Tuning a minibinder against a carboxymuconolactone decarboxylase-like protein

The target is a carboxymuconolactone decarboxylase-like domain-containing protein from the Bacteroidota/Chlorobiota group.

Target sequence: MLRPFLRRALSRTEASLGVPVDYLRYVADHDPAALLKFGLLQPATAHRKVLPPEVYHAARIAATQAADCGTCVQVEVNAARASGVAPEAIRAVLAGEPLSVPEADAVSFARMTAGGEDPTEPRQRLRERFGDRGVVELALAVATAQAYPTIKRALGFATACSRVEVEV

Starting binder sequence: DLRDELFELMVKIAKAVDKVSDKDLKALATAAIFDNQFEYFDSDDVSKEELRDMIEELRELLSELEEKARR

Modelled complex:
Amino acid sequence: MLRPFLRRALSRTEASLGVPVDYLRYVADHDPAALLKFGLLQPATAHRKVLPPEVYHAARIAATQAADCGTCVQVEVNAARASGVAPEAIRAVLAGEPLSVPEADAVSFARMTAGGEDPTEPRQRLRERFGDRGVVELALAVATAQAYPTIKRALGFATACSRVEVEV
Amino acid sequence: DLRDELFELMVKIAKAVDKVSDKDLKALATAAIFDNQFEYFDSDDVSKEELRDMIEELRELLSELEEKARR
Repeated sequence: MLRPFLRRALSRTEASLGVPVDYLRYVADHDPAALLKFGLLQPATAHRKVLPPEVYHAARIAATQAADCGTCVQVEVNAARASGVAPEAIRAVLAGEPLSVPEADAVSFARMTAGGEDPTEPRQRLRERFGDRGVVELALAVATAQAYPTIKRALGFATACSRVEVEV
Repeated sequence: DLRDELFELMVKIAKAVDKVSDKDLKALATAAIFDNQFEYFDSDDVSKEELRDMIEELRELLSELEEKARR
């Protein structure tokens, strides 16, 4: 009884994302307030004011790939398409193919950051192109992209891998 | 800015939920925040009327939470 509204909201989330959200159901079952506060991550995840969507989403996809084997990457690909990123650019990030200079720098920034390396050179080039605000947006994009696969893995919902399927 | 107001309101709701022992109300507040987050996630396309409606809904929820916290 206590959980019918929350169960319905999570089913709508699942339908909207197109991927299982069983890890969110686990949190909801044990600590609804924690799930609420985790949901406040969305404003931070969505924060993009100065970066082009191609650069922003390249960083997010790369950061998510570093942390997850499939389903979170599909969510990020879907978000990139919804923001108008060309399918060819998305496929290039996923396949590790040549990218435009700012997209390549964003991918390098994201992968180095996710791997615990200081991304000194790509950060400097991105700062030159987009300013300090752009670097702040990229840092936030990488950090928030890793939060979802991280909590999913911590709770034991990331033991299976699935292939990422790109929809154009 | 309506998005700033919405975010500030969501933070107030999160704080108010910690002060309420009613599990049904906690679940309702969580569902309301989580369900509406998708429109905020796509904020570039959300109209001012939609944002205003979301804000009004959350203000009513916050009022209920604060009332229950006081008993």

All structures here are computed rather than measured, so read every effect on binding as a prediction.

The first mutant carries Lys23Asn, Ala31Ser and Phe34Leu, all in the binder's second helix; the binder is predicted to bind the target about as before. The starting design has no reliable placement on the target, so there are no old contacts to compare. In the mutant, Ser31 hydrogen-bonds to the backbone of target Phe5 and Leu6, Leu34 rests against target Ala9, Leu10 and Leu35, and Asn23 grazes target Arg3. Plausible contacts alone do not guarantee a gain, and we keep the starting design.

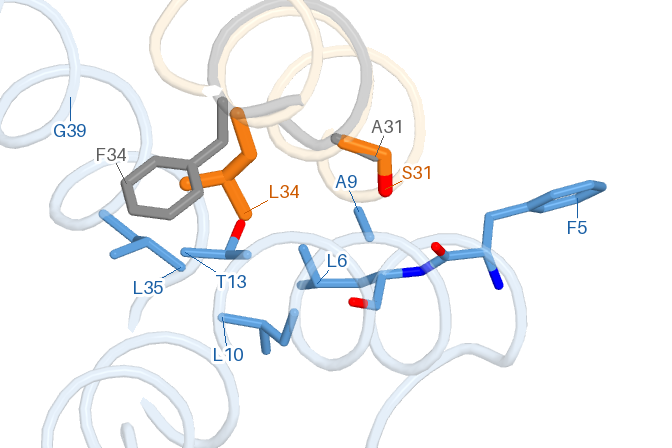
Phe34Leu and Ala31Ser, with old side chains in gray, new ones in orange, and target residues including Phe5, Leu6, Ala9 and Leu35 in blue. In every panel, a dashed line is a polar contact in that particular model; the discussion ignores those that don't recur across predictions.

For Ala14Leu in the first helix, with Asp24Trp and Ala31Val in the second, predicted binding is down. All three swaps add hydrophobic bulk, but neither version settles convincingly on the target, so contacts cannot explain the loss. The starting design stays.

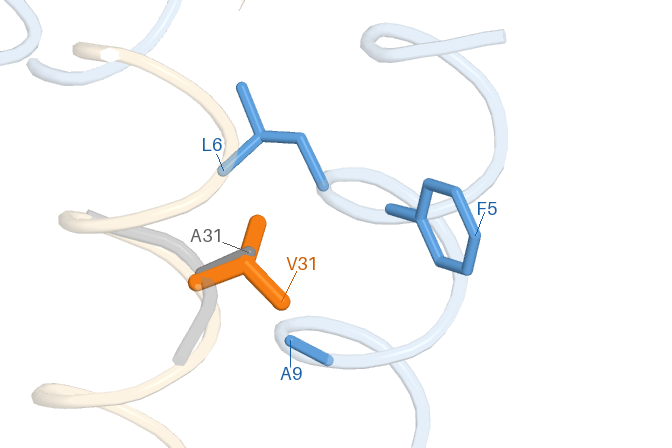
Ala31Val with target Phe5, Leu6 and Ala9.

Against the starting design, the second-helix mutant Lys23Arg, Lys26Ile and Phe38Leu wins on predicted affinity. The binder now takes a definite position: Ile26 lies against target Pro32 and Ala33, Leu38 meets target Thr13 and Ser16, and Arg23 brushes target His30 and Pro32. Isoleucine plausibly suits a nonpolar proline and alanine patch better than lysine does, although no single swap can take the credit. All three are carried forward.

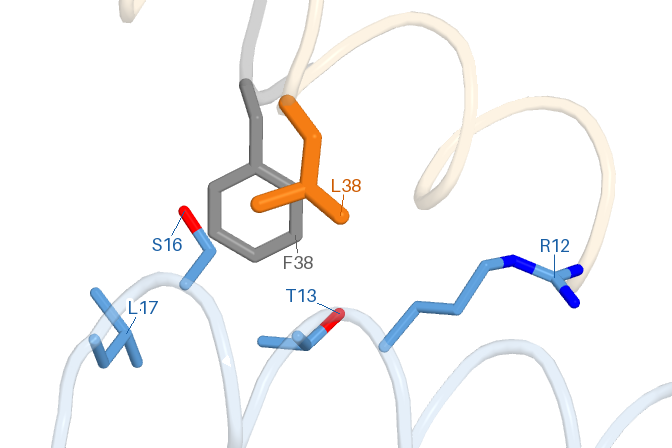
Phe38Leu with target Arg12, Thr13, Ser16 and Leu17.

The Ala27Glu mutant is expected to bind the target better. In the second helix, Ala27 touches target Arg3, Phe5 and Leu6. Glu27 keeps Arg3 and Leu6, reaches target Pro32, and hydrogen-bonds to the backbone of Arg3 in the target's N-terminal loop. Loops often leave backbone amides free, which may be why a carboxylate fits here. Binder Arg23 also gains hydrogen bonds to the backbone of target Ala28 and Asp29, while binder Gln37 and Leu38 lose their packing against target Gly39 and Ser16, respectively. Glu27 joins the best design so far.

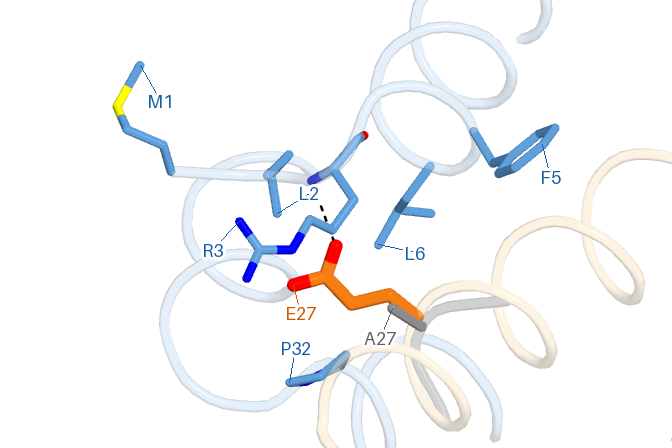
Ala27Glu with target Leu2, Arg3, Phe5, Leu6 and Pro32.

With Ile13Leu and Glu27Lys, the binder is predicted to bind the target far less readily. Ile13, in the first helix, only skims target Leu36, whereas Glu27 holds the backbone of target Arg3. Lysine cannot accept that hydrogen bond and brings a positive charge near an arginine. It is the likelier culprit, but the swaps come together and the mutant cannot be placed reliably. Neither is kept.

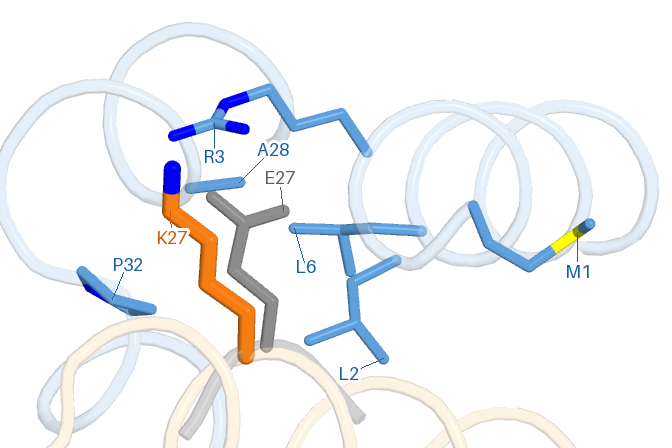
Glu27Lys with target Leu2, Arg3, Leu6 and Pro32.

Here is the prediction for Met10Val and Ala14Tyr, both in the first helix: binding is sharply down. Met10 rests on target Leu40, which the shorter valine hardly reaches. Tyr14 presses against target Lys37 and Leu40, where alanine makes only light contact. Elsewhere, binder Phe7 loses target Pro43 and binder Gln37 loses target Gly39 and Leu40, while new contacts include a salt bridge from binder Asp42 to target Lys49. Perhaps the large ring pushes the binder into a poorer fit. We discard both swaps.

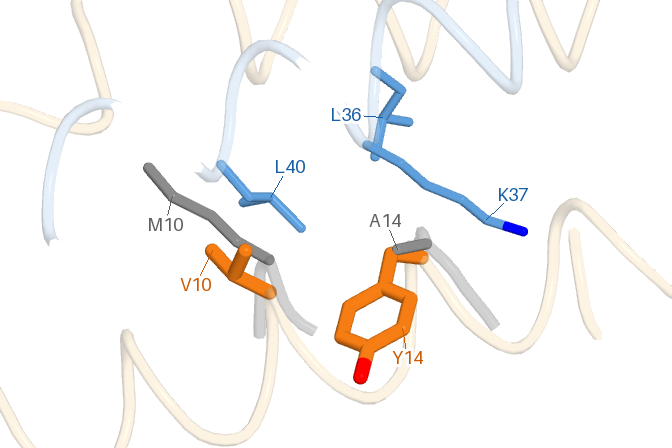
Ala14Tyr and Met10Val with target Leu36, Lys37 and Leu40.

Against the best design so far, Glu27Ile loses heavily on predicted affinity. Isoleucine offers nonpolar surface, but its side chain cannot replace the hydrogen bond to the backbone of target Arg3, and the binder no longer has a well-defined position. Because this swap stands alone, it shows directly that position 27 matters and suggests that hydrophobic contact is not enough there. Glu27 stays.

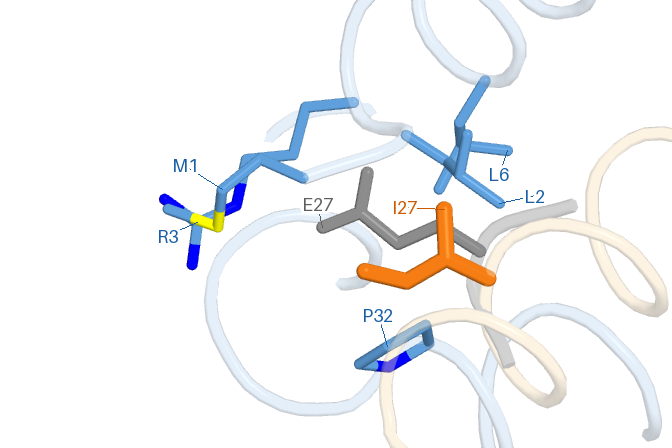
Glu27Ile with target Met1, Leu2, Arg3, Leu6 and Pro32.

The mutant with Leu38Gly and Asp42Ser, late in the second helix, is expected to bind much worse. Beforehand, Leu38 sits against target Thr13 and Asp42 just reaches target Ser16; afterward, no dependable complex emerges. Glycine removes a contacting side chain and tends to destabilize helices, either of which could contribute, though the serine's part cannot be separated. Both swaps are dropped.

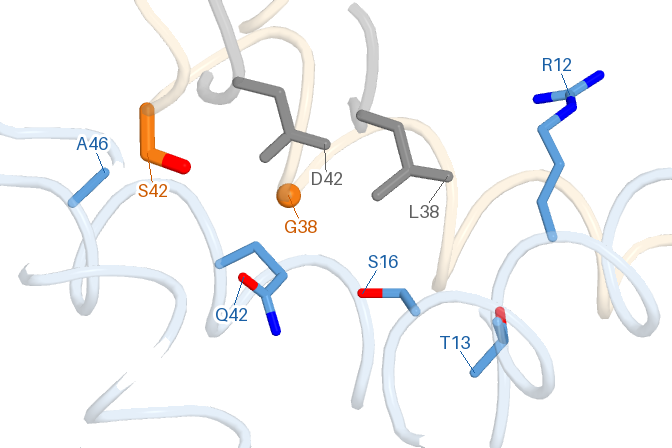
Asp42Ser and Leu38Gly with target Arg12, Thr13, Ser16, Gln42 and Ala46.

Given Asp35Asn and Phe41Tyr in the second helix, the binder is predicted to bind more readily. Asp35 touches target Ala9 and forms a salt bridge with target Arg12, whereas neutral Asn35 hydrogen-bonds to that arginine. Phe41 contacts target Gln42 and Pro43, and Tyr41 retains Gln42. Tyrosine's hydroxyl may suit a partly polar surface, but these contacts do not clearly explain the gain. Both swaps go forward.

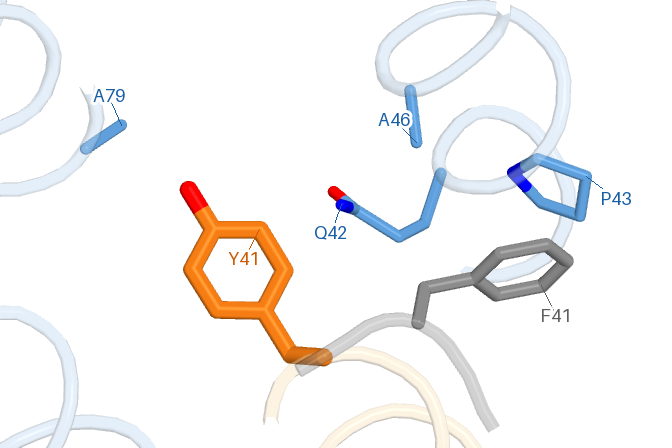
Phe41Tyr with target Gln42, Pro43, Ala46 and Ala79.

For Ala14Leu with Asn35His, computed binding is far down. Ala14 lies just within reach of target Leu36, Lys37 and Leu40, and Asn35 bonds to target Arg12. Leucine may crowd the first site, and histidine may fit poorly beside the arginine, but the mutant's placement is too uncertain to tell. The best design so far is unchanged.

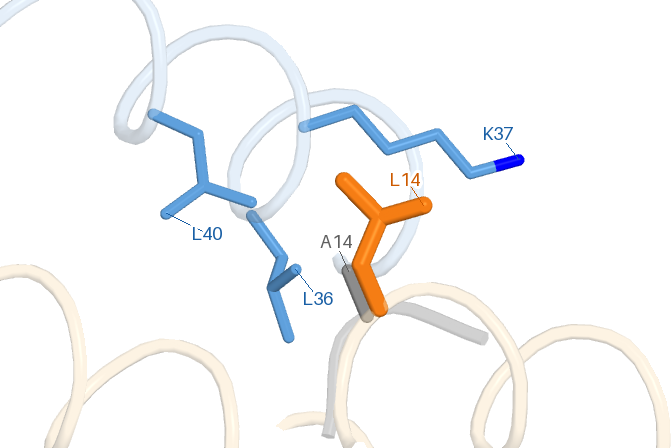
Ala14Leu with target Leu36, Lys37 and Leu40.

Compared with the best design so far, Glu27Phe with Ile33Met loses by a wide margin on predicted affinity. Glu27 nestles among target Leu2, Arg3, Leu6 and Pro32, while Ile33, midway along the second helix, meets target Leu36 and Leu40. The mutant finds no convincing position. Phenylalanine, like lysine and isoleucine, cannot accept a hydrogen bond from the target backbone as glutamate can, although methionine may share the blame. Neither swap survives.

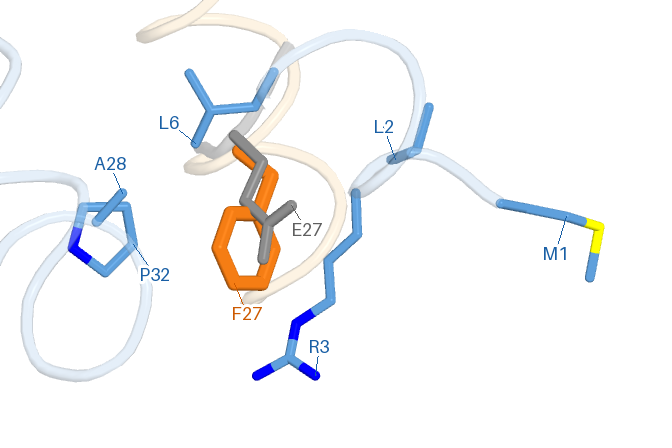
Glu27Phe with target Leu2, Arg3, Leu6, Ala28 and Pro32.

The Met10Gln and Glu39Asp mutant is expected to bind the target better. Gln10 preserves methionine's contact with target Leu40, presumably because it has similar reach. In the second helix, Glu39 has no lasting partner on the target, but Asp39 forms a salt bridge with target Arg12. The shorter acid may position its charge better, though the pair does not isolate that effect. We adopt both.

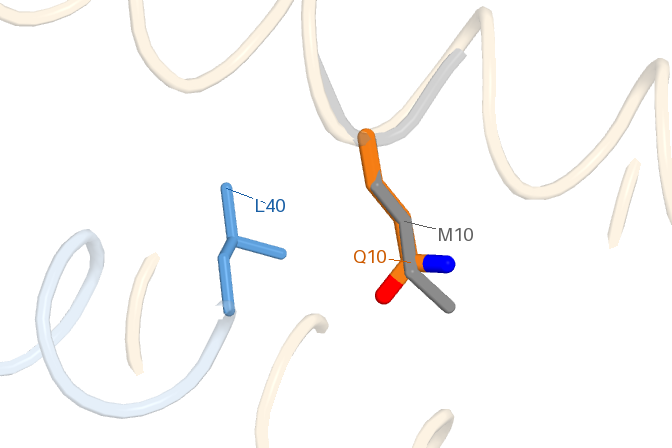
Met10Gln with target Leu40.

After Ile33Val and Leu38Glu, the binder is predicted to bind far less readily. Val33 keeps isoleucine's contacts with target Leu36 and Leu40. Leu38, however, lies along target Arg12 and Thr13, and Glu38 gives these up for a glancing touch on target Ser16. Binder Thr30 gains contact with target Pro32, evidently without compensating. The likely lesson is that position 38 needs nonpolar surface even with an arginine nearby. Both swaps are set aside.

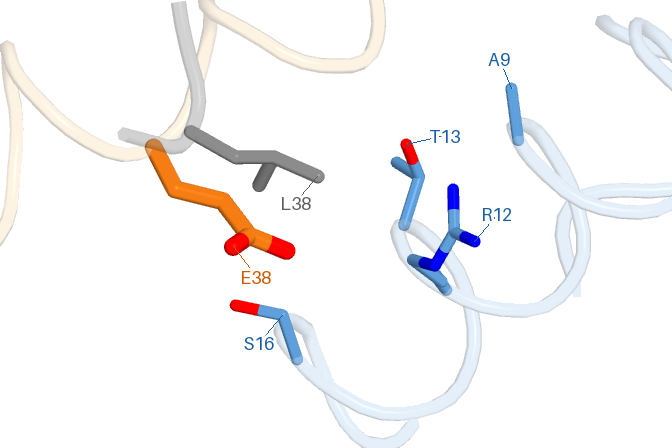
Leu38Glu with target Ala9, Arg12, Thr13 and Ser16.

The prediction for Arg23Val and Gln37His, both in the second helix, is that binding falls steeply. Arg23 bonds to the backbone of target Ala28 and Asp29 and leans on target Pro32; short, nonpolar valine keeps none of this. His37 adds target Leu40 and Pro43 to glutamine's contact with target Gln42, but binder Asn35 loses its bond to target Arg12. The missing hydrogen bonds plausibly outweigh the added packing. We keep neither swap.

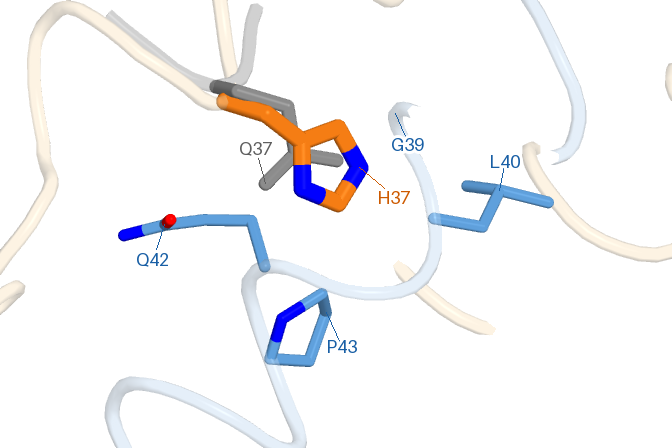
Gln37His with target Gly39, Leu40, Gln42 and Pro43.

Against the best design so far, Asp39Tyr loses badly on modelled affinity. The salt bridge to target Arg12 disappears, Tyr39 only grazes target Pro43, and binder Leu38 loses target Thr13. This lone swap supports the idea that a short acid here helps hold the helix beside the target's arginine. Asp39 stays.

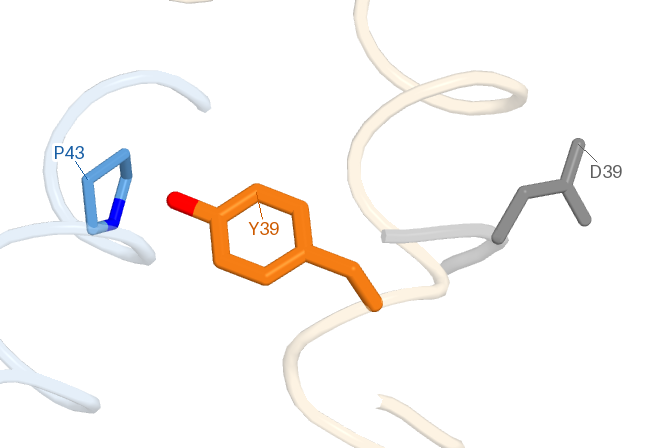
Asp39Tyr with target Pro43, the old binder laid onto the new pose.

The second-helix mutant Ala32Ile and Phe34Ile is expected to bind better. Position 32 makes no consistent target contact before or after. Phe34 touches target Leu10, Thr13, Leu35 and Gly39, whereas Ile34 settles against target Ala9 and Leu35. Binder Tyr41 gains target Ala46, and binder Gln37 loses target Gln42. A compact side chain at 34 may seat the helix better, but the earlier mutant containing Leu34 brings no gain, and Ile32 could act indirectly. Both swaps are carried forward.

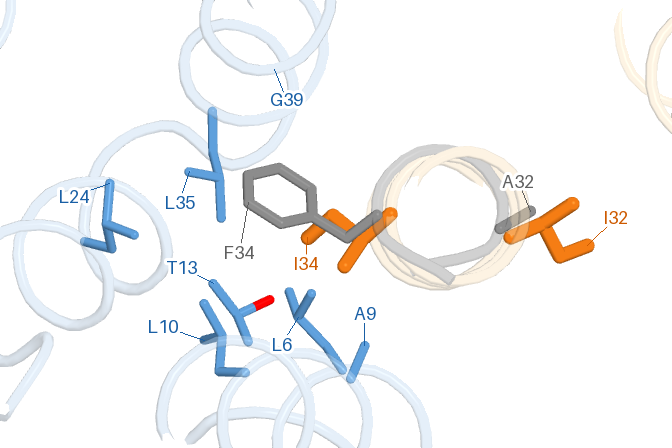
Phe34Ile and Ala32Ile with target Ala9, Leu10, Thr13, Leu35 and Gly39.

With Asp4Gly in the first helix and Leu28Glu and Tyr40Ile in the second, the binder is predicted to bind much as before. Positions 4 and 40 have no regular target partner in either version. Glu28 touches target Phe5 as Leu28 does, perhaps through the nonpolar stem of its side chain. The swaps seem tolerated but are not adopted.

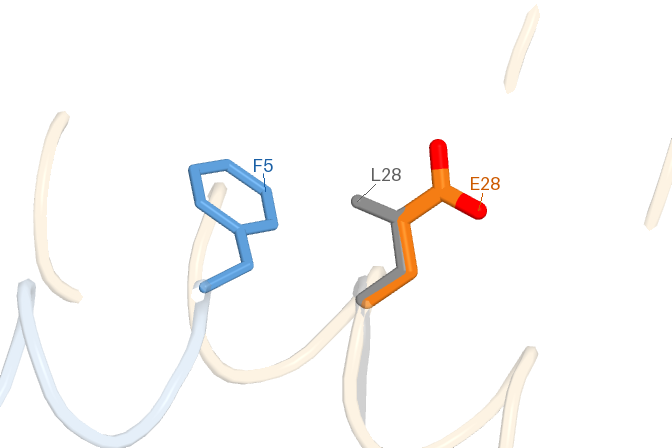
Leu28Glu with target Phe5.

When Ile13Leu and Glu27Lys return, now on the updated design, predicted binding is sharply down. This time the contacts can be read. Leu13 loses the faint touch on target Leu36. Lys27 retains only target Pro32, giving up Leu2, Arg3 and Leu6 along with the backbone hydrogen bond. Binder Arg23 also loses target Ala28 and Pro32, which suggests that positions 23 and 27 support each other. The pair is rejected again.

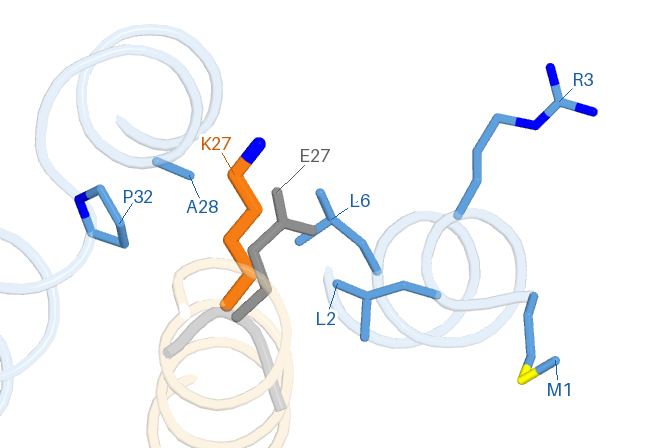
Glu27Lys with target Leu2, Arg3, Leu6, Ala28 and Pro32.

Against the best design so far, Leu61Met roughly ties on predicted affinity. This position lies in the binder's third helix, and neither side chain engages the target steadily. Exchanging similar hydrophobic residues away from the interface would be expected to matter little. Leu61 stays.

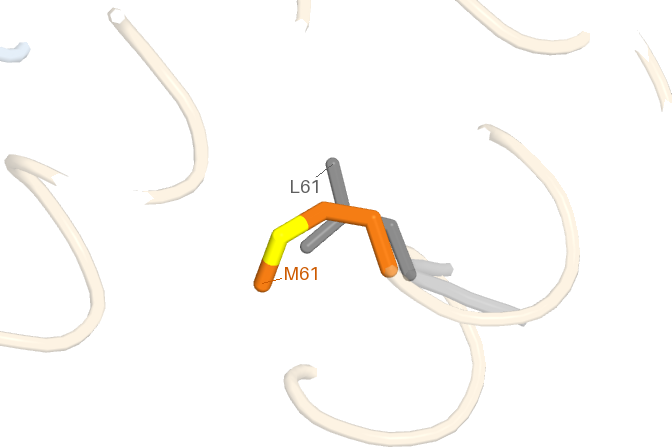
Leu61Met, with no target residue close enough to be drawn.

The best design overall is the one reached with Ala32Ile and Phe34Ile. It also carries Met10Gln, Lys23Arg, Lys26Ile, Ala27Glu, Asp35Asn, Phe38Leu, Glu39Asp and Phe41Tyr. It is predicted to bind far better than the start, with a confidently modelled interface.

Final binder sequence: DLRDELFELQVKIAKAVDKVSDRDLIELATAIIINNQLDYYDSDDVSKEELRDMIEELRELLSELEEKARR

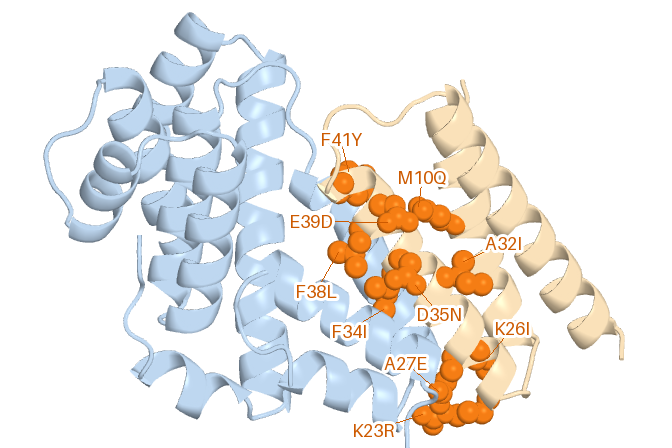
The whole final complex, with the target in pale blue, the binder in pale orange and side chains that differ from the start as orange spheres.

For this target, the predictions favor an interface carried by the binder's second helix, with polar anchors on either side of a largely nonpolar middle. At one end, Arg23 and Glu27 hydrogen-bond to the target backbone, the arginine at Ala28 and Asp29 and the glutamate at Arg3. Toward the other, a neutral amide at 35 and a short acid at 39 engage target Arg12. Glu27 and Asp39 have the clearest support, because single swaps test them.

For packing, the favored design has aliphatic side chains: Ile26 against target Pro32 and Ala33, Ile33 against target Leu36, Ile34 against target Ala9 and Leu35, and Leu38 against target Arg12 and Thr13. Binder Thr30 and Ala31 fit beside target Leu6, and the ring of Tyr41 covers target Gln42, Pro43 and Ala46. From the first helix, Phe7 meets target Pro43, Gln10 reaches target Leu40, and Asp18 pairs with target Lys37.

The predictions argue against hydrophobic or positive residues at binder position 27 and against tyrosine at 39. With less certainty, since these swaps come in combinations, they also disfavor bulk at 14, a short nonpolar residue at 23, and glycine or glutamate at 38.